# Fitting a minibinder to hydroxyacylglutathione hydrolase

How does a small protein grip a surface that is oily in one place and charged in the next? The site on hydroxyacylglutathione hydrolase mixes aromatic rings and small hydrophobic patches with histidines, acids and arginines. Covering the nonpolar parts releases water, but each polar group buried along with them needs a new partner.

Nothing here has been made or tested: structures and binding effects alike are computed.

The target sequence: MIVHRIPMFQDNYSYLIVDEVTQMAAVVDPAEPSAVLRLVADLNVDLVSVLCTHHHWDHAGGNLAIQHEFPQVAIIGGKYDAPRIPGITAALDHGDELSVGRLTGRVLSVPCHTRGHIAYIFEDALFCGDTLFVGGCGRFFEGDATQMYAALHDVLGELKDEVRVFCGHEYTVSNLRFCKLVEPANNAIDEKLSWALQRRQCGEFTVPSTLGEERTYNPFMRTHHPSVQAFAGSSDPVEVLRVLRQRKDEFR

The starting binder, 63 residues forming two helices and a tail: SEDDRKILEEMRENLEKALKALEKLEGLSPEVKRRMLEAFLEWMRERYEDFRANGGRYRPFRQ

The predicted pose of the binder on its target:
């Protein structure tokens, strides 16, 4: 399996998943269709599906143009976001499986950023949209701290450290600056921030990360850790997560 | 108010992005372009409804 990172707009990521055996491909969140169509043509792959993490326009906004170019393409999304996903052809829910050629993927329901938000996992690659970022998490537009806690800890928390995190936005430097506010003595944050700054200075991407590294510096994944609890003023992990999101919304 | 100015500014920026993206798409029928614009406008309507439901307090559409 090959994953191509496709930058879009100011800070969005789309991903092209290619099965090397069949040359069948799927695209995740193809917000700018021209970039996707160019890459598909350049690679000479068979685009068989669009994998939507959620309905927001900066993720699903290119769906109809992709469908126009490839009328047989499957447009896949989460059951509870599906009515708002342009061009939707199949709605999946937690534990459902899908294929890209010989690659088998699985759907994980992670409602909060939107009520129908899903993530896709293929082998060791997690496509989580706007639920989990490098050093952060998404805003709770259609959920609350209880739901985001379940998404990050009960669902994504079950995944192995080696799982690669392909998230929806290039927010790494800004997120890690907030991480440093939360845990000033955590050296993993300093190391990751230095790395991310060098990457961005050279015009390079900070995605993917791994769940293993996220557990070392991402305060939204560390709600049980004493330093994060001290910052939030609570030992209740759900309340900690609520306070972290509130403080992040206020952070400049 | 300042919150009103901020949400109008973000909506304007997103509209400009959407119009530029549509201009880059050659060969699409007017019907497909209209459906893409309708999806965008529905997303803008969702963001405005969220703003009203939050007591007119601005929240960025991103992050």
């Amino acid at each position: 399996m090959i994953v191509h990172r496709i930058p879009m707009f100011q800070d969005n990521y789309s991903y092209l998943i290619v099965d090397e055996v069949t040359q069948m491909a799927a695209v995740v969140d193809p917000a700018e269709p021209s970039a996707v169509l160019r890459l598909v043509a350049d690679l000479n792959v068979d685009l068989v599906s669009v994998l939507c993490t959620h309905h927001h326009w900066d993720h699903a906004g290119g769906n109809l143009a992709i469908q126009h170019e490839f009328p047989q393409v499957a447009i896949i999304g989460g059951k509870y976001d599906a009515p708002r996903i342009p061009g939707i052809t199949a709605a999946l829910d937690h534990g459902d499986e899908l294929s890209v050629g010989r690659l088998t993927g699985r759907v994980l329901s992670v409602p909060c950023h939107t009520r129908g938000h899903i993530a896709y996992i293929f082998e060791d690659a997690l496509f989580c949209g706007d639920t989990l970022f490098v050093g952060g998490c998404g805003r709770f537009f259609e959920g609350d701290a209880t739901q985001m806690y379940a998404a990050l800890h009960d669902v994504l928390g079950e995944l192995k450290d080696e799982v690669r995190v392909f998230c929806g936005h290039e927010y790494t430097v800004s997120n890690l600056r907030f991480c440093k506010l939360v845990e000033p003595a955590n050296n993993a944050i300093d190391e990751k921030l230095s790395w991310a700054l060098q990457r961005r200075q050279c015009g390079e991407f900070t995605v993917p990360s791994t769940l293993g590294e996220e557990r070392t510096y991402n305060p939204f994944m560390r709600t049980h850790h004493p330093s994060v609890q001290a910052f939030a003023g609570s030992s209740d992990p759900v309340e900690v997560l609520r306070v972290l999101r509130q403080r992040k919304d206020e952070f400049r | 108010s300042e919150d009103d100015r901020k949400i109008l500014e973000e909506m304007r920026e997103n509209l400009e992005k959407a119009l530029k993206a549509l201009e880059k798409l050659e060969g699409l029928s007017p019907e497909v372009k209209r459906r893409m614009l309708e999806a965008f406008l529905e997303w803008m309507r969702e963001r405005y409804e969220d703003f009203r439901a939050n007591g007119g307090r601005y929240r960025p559409f991103r992050q």

Each round is compared with the parent, the best design up to that point.

## Round 1: R62Y

Is binding lost with R62Y, in the binder's tail? No, the prediction is a gain. Arg62 forms a salt bridge with the target's Asp11 and a backbone hydrogen bond with its Arg139. Tyr62 instead packs against target Asp58. Binder Arg59 picks up target Phe141, while Pro60 loses its backbone bond with Arg139. A neutral residue may sit more comfortably near that positive target side chain. This variant becomes the parent.

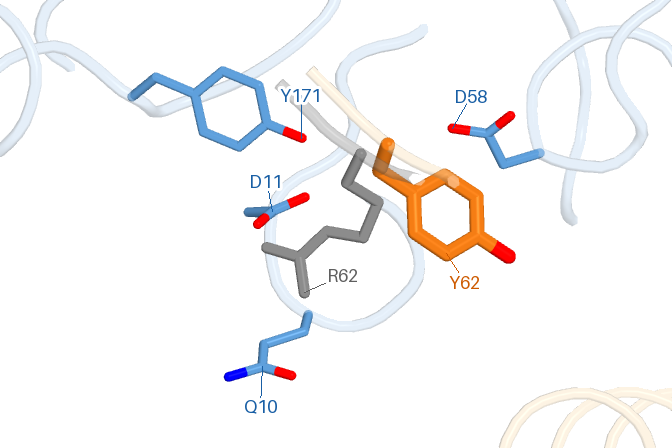
R62Y near target Asp11 and Asp58, with the old side chain gray, the new one orange and target residues blue. These views use one predicted model apiece and draw its polar contacts as dashes; the text goes by what most predictions agree on, which may be fewer bonds.

## Round 2: N14D

What would you anticipate from N14D, in the first helix? A steep decline in predicted binding. Asn14 has no steady hold on the target, yet with Asp14 the binder finds no reliable pose. The contacts don't explain why.

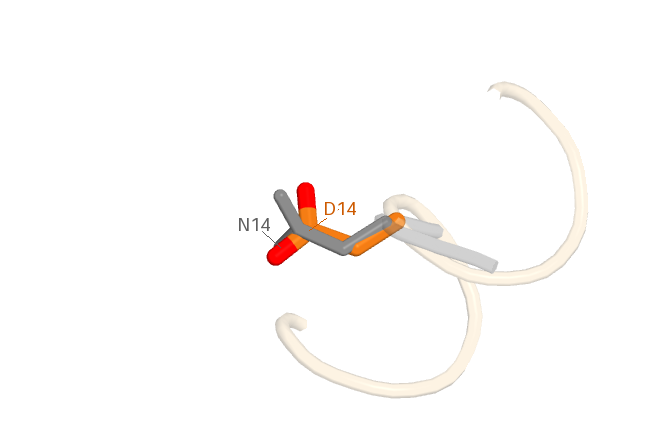
N14D laid onto the parent's pose, with no target residue close enough to draw.

## Round 3: Y62N

Does Y62N, in the tail, sacrifice binding strength? No, predicted strength is preserved. Asn62 rests on the target's His169, where tyrosine touches Asp58, so an aromatic ring seems optional. The parent keeps Tyr62.

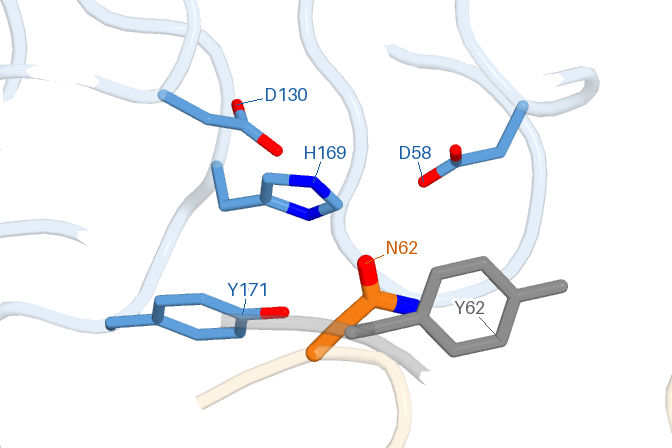
Y62N with target Asp58, His169 and Tyr171.

## Round 4: D50E

Would D50E, in the second helix, make a stronger or weaker binder? Much weaker, as modelled. Either acid only grazes the target's Phe141. Binder Lys17 gains target Trp57, but Arg59 leaves Phe141, so the longer side chain may disturb the tail's seating.

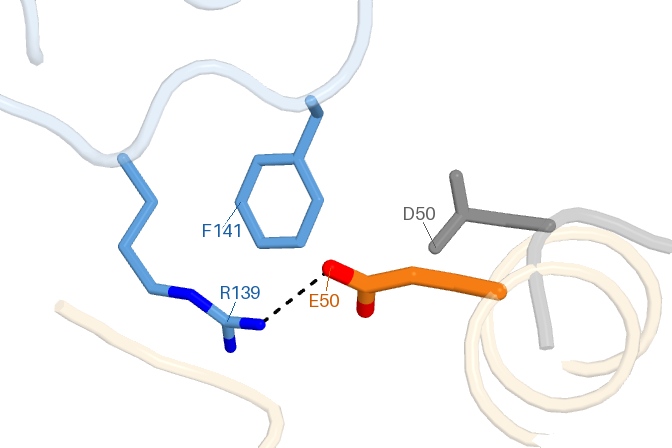
D50E beside target Arg139 and Phe141.

## Round 5: D50L

Does D50L do anything to binding? Yes, it is predicted to weaken it greatly. Leucine might seem a natural partner for the target's Phe141, but it lacks even aspartate's glancing contact. Binder Arg59 again loses that ring.

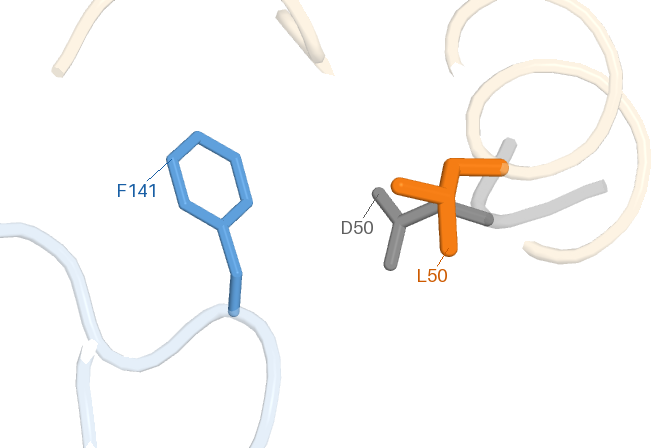
D50L beside target Phe141.

## Round 6: L19I and S29P

Is the variant with L19I and S29P better, worse or tied? Better, by prediction. Position 19, in the first helix, has no steady target contact before or after. In the loop between the helices, Pro29 packs on the target's His68, which serine does not, and proline may also stiffen the turn.

Binder Lys17 gains target Trp57, Arg47 gains Phe141, and Tyr62 makes a backbone bond with Arg139. Neither substitution can take sole credit, and both enter the parent.

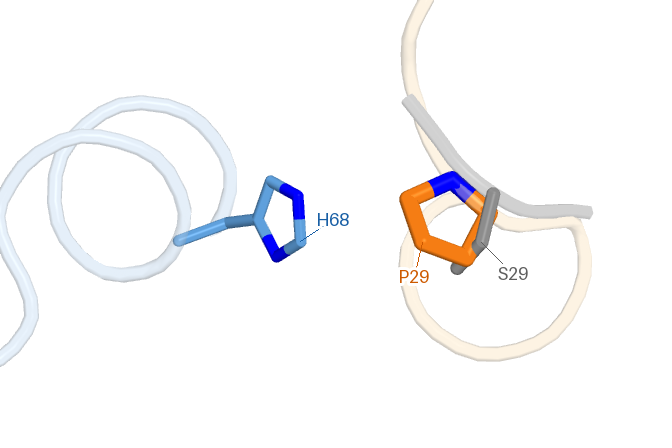
S29P next to target His68.

## Round 7: A39L and R59A

Is binding lost with A39L in the second helix and R59A in the tail? Yes, predicted binding falls sharply. Leu39 packs on the target's Pro86, which alanine only brushes. Ala59 trades arginine's contact with target Phe141 for a backbone bond with Arg139. Binder Lys17, Val32 and Glu46 lose contacts with Trp57, His68 and His55, respectively. Either substitution could be responsible.

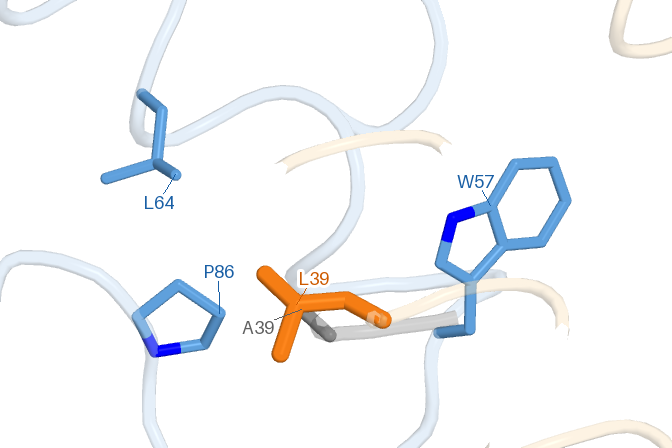
A39L among target Trp57, Leu64 and Pro86.

## Round 8: M36R and E46D

What would you expect from M36R with E46D, both in the second helix? A large predicted decline, with no dependable pose. In the parent, Met36 covers the target's Leu64 and Ala65, while Glu46 hydrogen-bonds to its His55 and pairs with its Arg84. A charge on the nonpolar patch could be costly, as could an acid with less reach, but the two effects can't be separated.

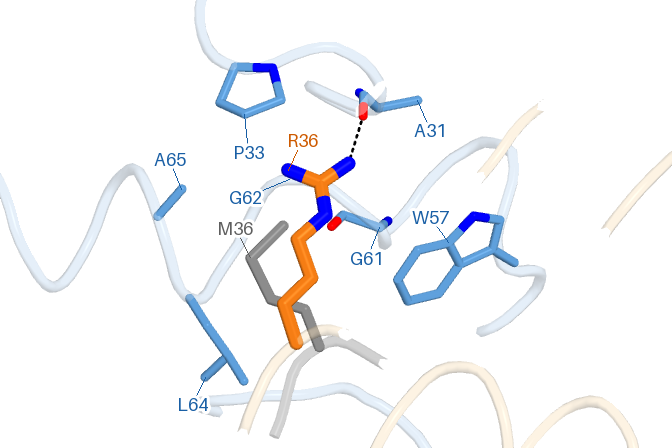
M36R near target Trp57, Leu64 and Ala65.

## Round 9: P60Q

Does P60Q, in the tail, give up binding strength? Yes, in the prediction it does. Pro60 packs against the target's Arg139, whereas Gln60 makes a backbone bond with it. Binder Asn14, Leu25 and Phe61 gain contacts, but Ala18, Arg47 and Tyr62 lose some. Proline's rigid ring may help hold the tail in shape.

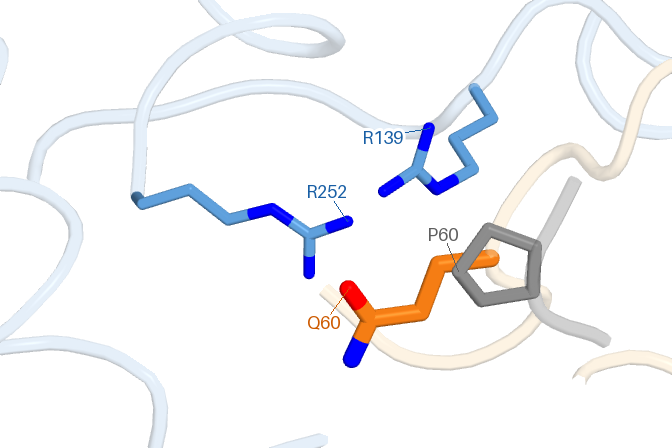
P60Q with target Arg139 and Arg252.

## Round 10: E46H

With E46H in the second helix, is the binder stronger or weaker? Weaker, as computed. Glutamate's hydrogen bond to the target's His55 and salt bridge to its Arg84 vanish, and histidine makes no steady contact. Binder Arg47 and Arg59 also leave target Phe141. The acid's pairing apparently outweighs its closeness to the target's like-charged Glu142.

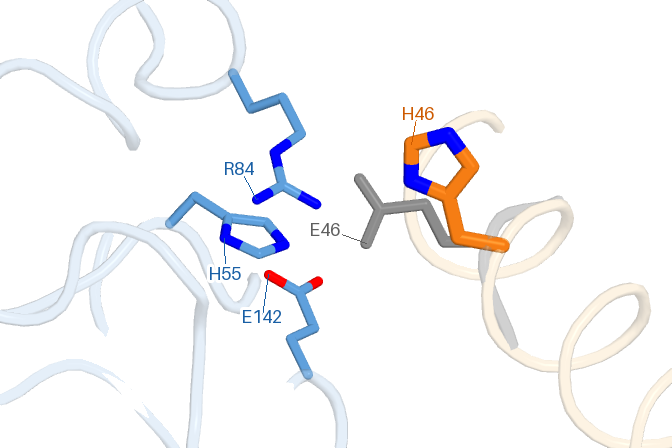
E46H near target His55, Arg84 and Glu142.

## Round 11: L25Y

Does L25Y, in the connecting loop, affect binding at all? Yes, it weakens predicted binding. Both leucine and tyrosine pack on the target's Pro33, so the contacts leave the loss unexplained.

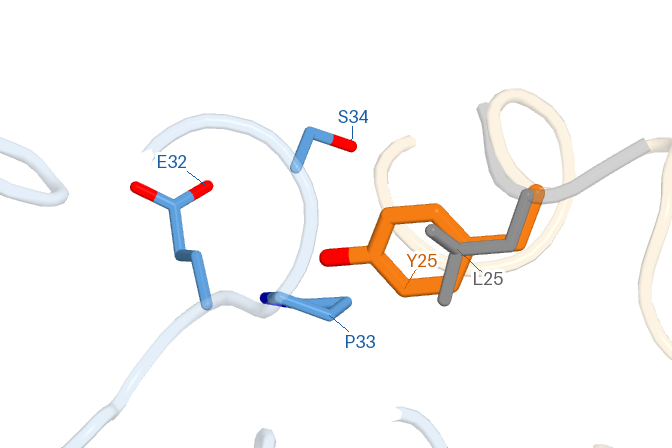
L25Y beside target Glu32, Pro33 and Ser34.

## Round 12: Q63N

Better, worse or a tie for Q63N, at the tail's tip? A predicted tie. Asn63 retains glutamine's packing and backbone bond with the target's Tyr171. It drops the backbone-to-backbone bond with Arg139, but touches Phe133 and hydrogen-bonds to Asn175 and Arg245, seemingly an even trade. Gln63 stays.

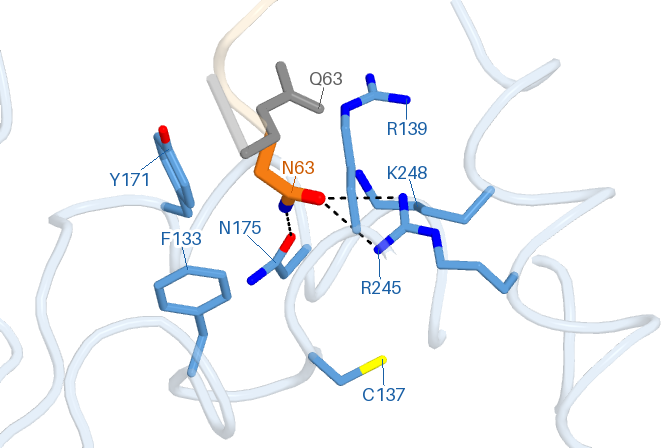
Q63N among target Arg139, Tyr171, Asn175 and Arg245.

## Round 13: D50Y

Is binding lost with D50Y, in the second helix? Yes, modelled binding declines. Tyrosine packs on the target's Phe141 more fully than aspartate, but binder Arg59 loses that ring and Tyr62 loses target Asp58. The new contact may come at the tail's expense.

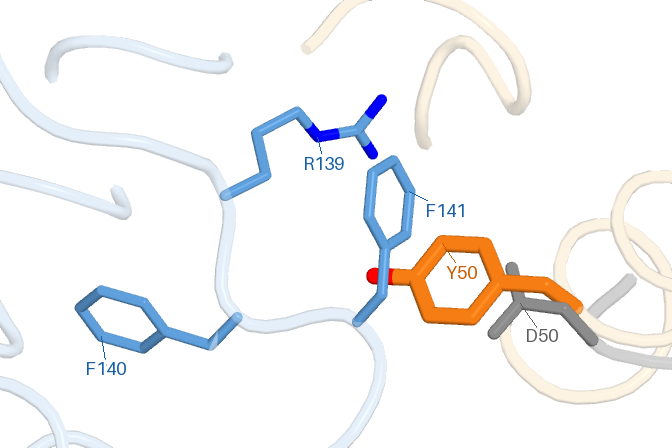
D50Y with target Arg139, Phe140 and Phe141.

## Round 14: M36F and R47W

What would you anticipate from M36F and R47W, both in the second helix? A predicted decline. The pose shifts, and Phe36 meets the target's Glu32, Pro33, Trp57 and Gly61 in place of methionine's Leu64 and Ala65. Trp47 loses arginine's contact with Phe141 and finds no steady replacement.

Binder Asn14, Ala21 and Leu25 gain contacts, but Leu28 and Pro29 come off the target helix bearing His68. Either bulky ring might drive the shift.

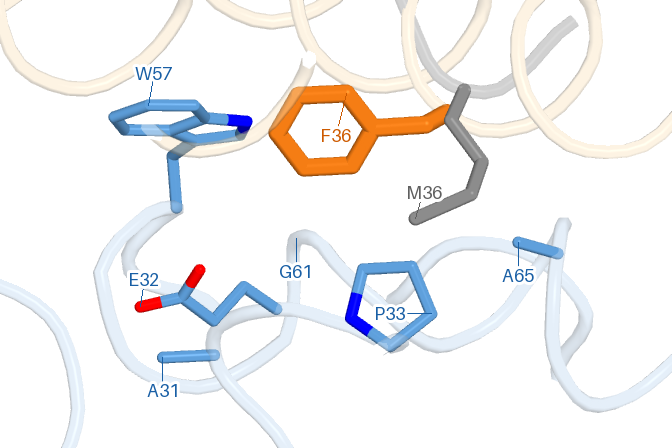
M36F near target Pro33, Trp57 and Ala65, with the old binder laid onto the new pose.

## Round 15: D50N

Does D50N, in the second helix, sacrifice binding strength? No, it is expected to hold about level. Asparagine lacks aspartate's faint touch on the target's Phe141, but unlike glutamate, leucine and tyrosine, it leaves binder Arg59 on that ring. A small polar side chain seems to matter more than charge. Asp50 stays.

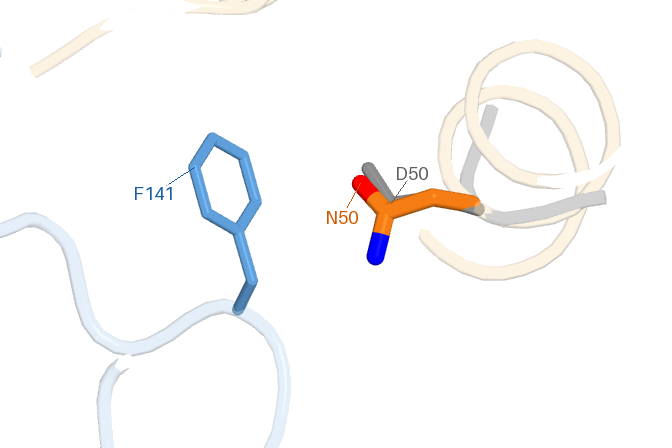
D50N beside target Phe141.

## Round 16: P60K and Y62R

Would P60K and Y62R in the tail give a stronger or weaker binder? Weaker, the prediction says. Lys60 replaces proline's packing on the target's Arg139 with a backbone bond. Arg62 keeps its own backbone bond there but moves from target Asp58 to Tyr171.

Binder Ala39 and Phe61 gain contacts, while Arg47 and Arg59 leave Phe141 and Gln63 loses its bond with Arg139. Added positive charge near Arg139 and the missing proline are both plausible causes.

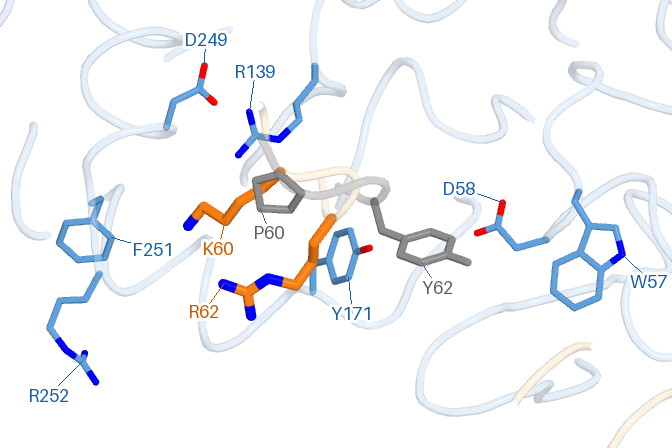
P60K and Y62R near target Asp58, Arg139 and Tyr171.

## Round 17: Q63W

Does Q63W, at the tail's tip, change binding? Yes, it is predicted to weaken it. Tryptophan keeps glutamine's packing on the target's Tyr171, adds packing on Arg139 and Lys248, and swaps the backbone bond with Tyr171 for one with His113. However, binder Tyr62 loses its bond with Arg139, and Arg59 leaves Phe141 to sit near that same positive residue. The large ring may unsettle the rest of the tail.

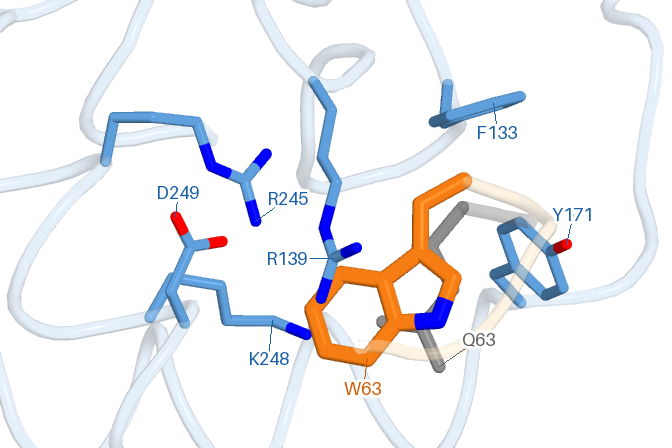
Q63W among target Arg139, Tyr171 and Lys248.

## Round 18: W43Q

Would you call W43Q, in the second helix, better, worse or a tie? Better, as predicted. Trp43 packs on the target's His56 and Trp57. Gln43 retains those contacts, adds His55, and hydrogen-bonds to the backbone of His55 and Trp57. Its amide probably satisfies polar groups that tryptophan merely covers.

Binder Asn14 and Met44 gain target Trp57 as Ala18 leaves it, and Leu25 gains Ser34. Glu46 loses its bond to His55 but also its closeness to Glu142. The substitution is kept.

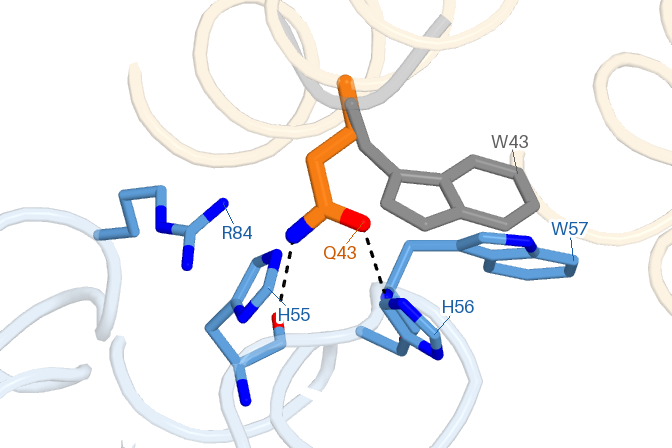
W43Q with target His55, His56, Trp57 and Arg84.

## What this target asks of a binder

The best design carries L19I, S29P, W43Q and R62Y. It is predicted to bind far better than the start, with a confidently modelled interface.

Its sequence: SEDDRKILEEMRENLEKAIKALEKLEGLPPEVKRRMLEAFLEQMRERYEDFRANGGRYRPFYQ

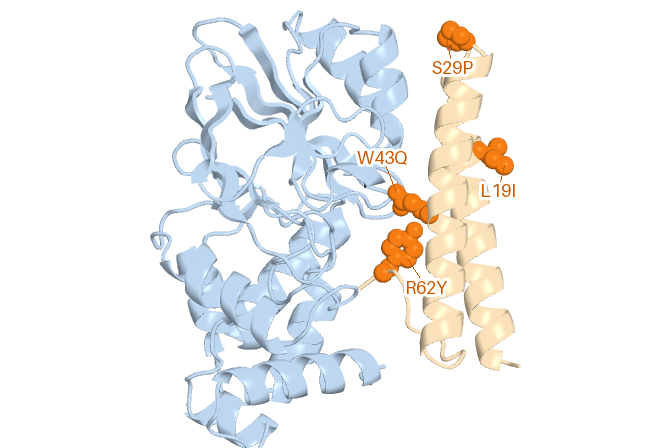
The final complex, with the target pale blue, the binder pale orange and the changed side chains as orange spheres.

The predictions favor surrounding the target's Trp57 with binder Asn14, Lys17, Phe40, Met44 and Phe61, with glutamine at 43 bonding to the backbone there. Modest nonpolar side chains suit the neighboring surface: binder Leu25 on target Pro33 and Ser34, and Leu28, Pro29, Val32 and Met36 across Leu64, Ala65 and His68. Binder Lys24 adds a salt bridge to target Glu32.

Along the target's Arg139 and Tyr171, the models prefer a tail with proline at 60, neutral tyrosine or asparagine at 62, and an amide at 63. In the second helix, they favor glutamate over histidine at 46, and aspartate or asparagine at 50.

They argue against aspartate at 14, tyrosine at 25, larger residues at 50 and tryptophan at 63. Replacing Met36, Ala39, Arg47 or Arg59 also warrants caution, though the evidence comes only from paired substitutions. Extra packing by one side chain often fails to raise predicted binding when its neighbors lose their own contacts.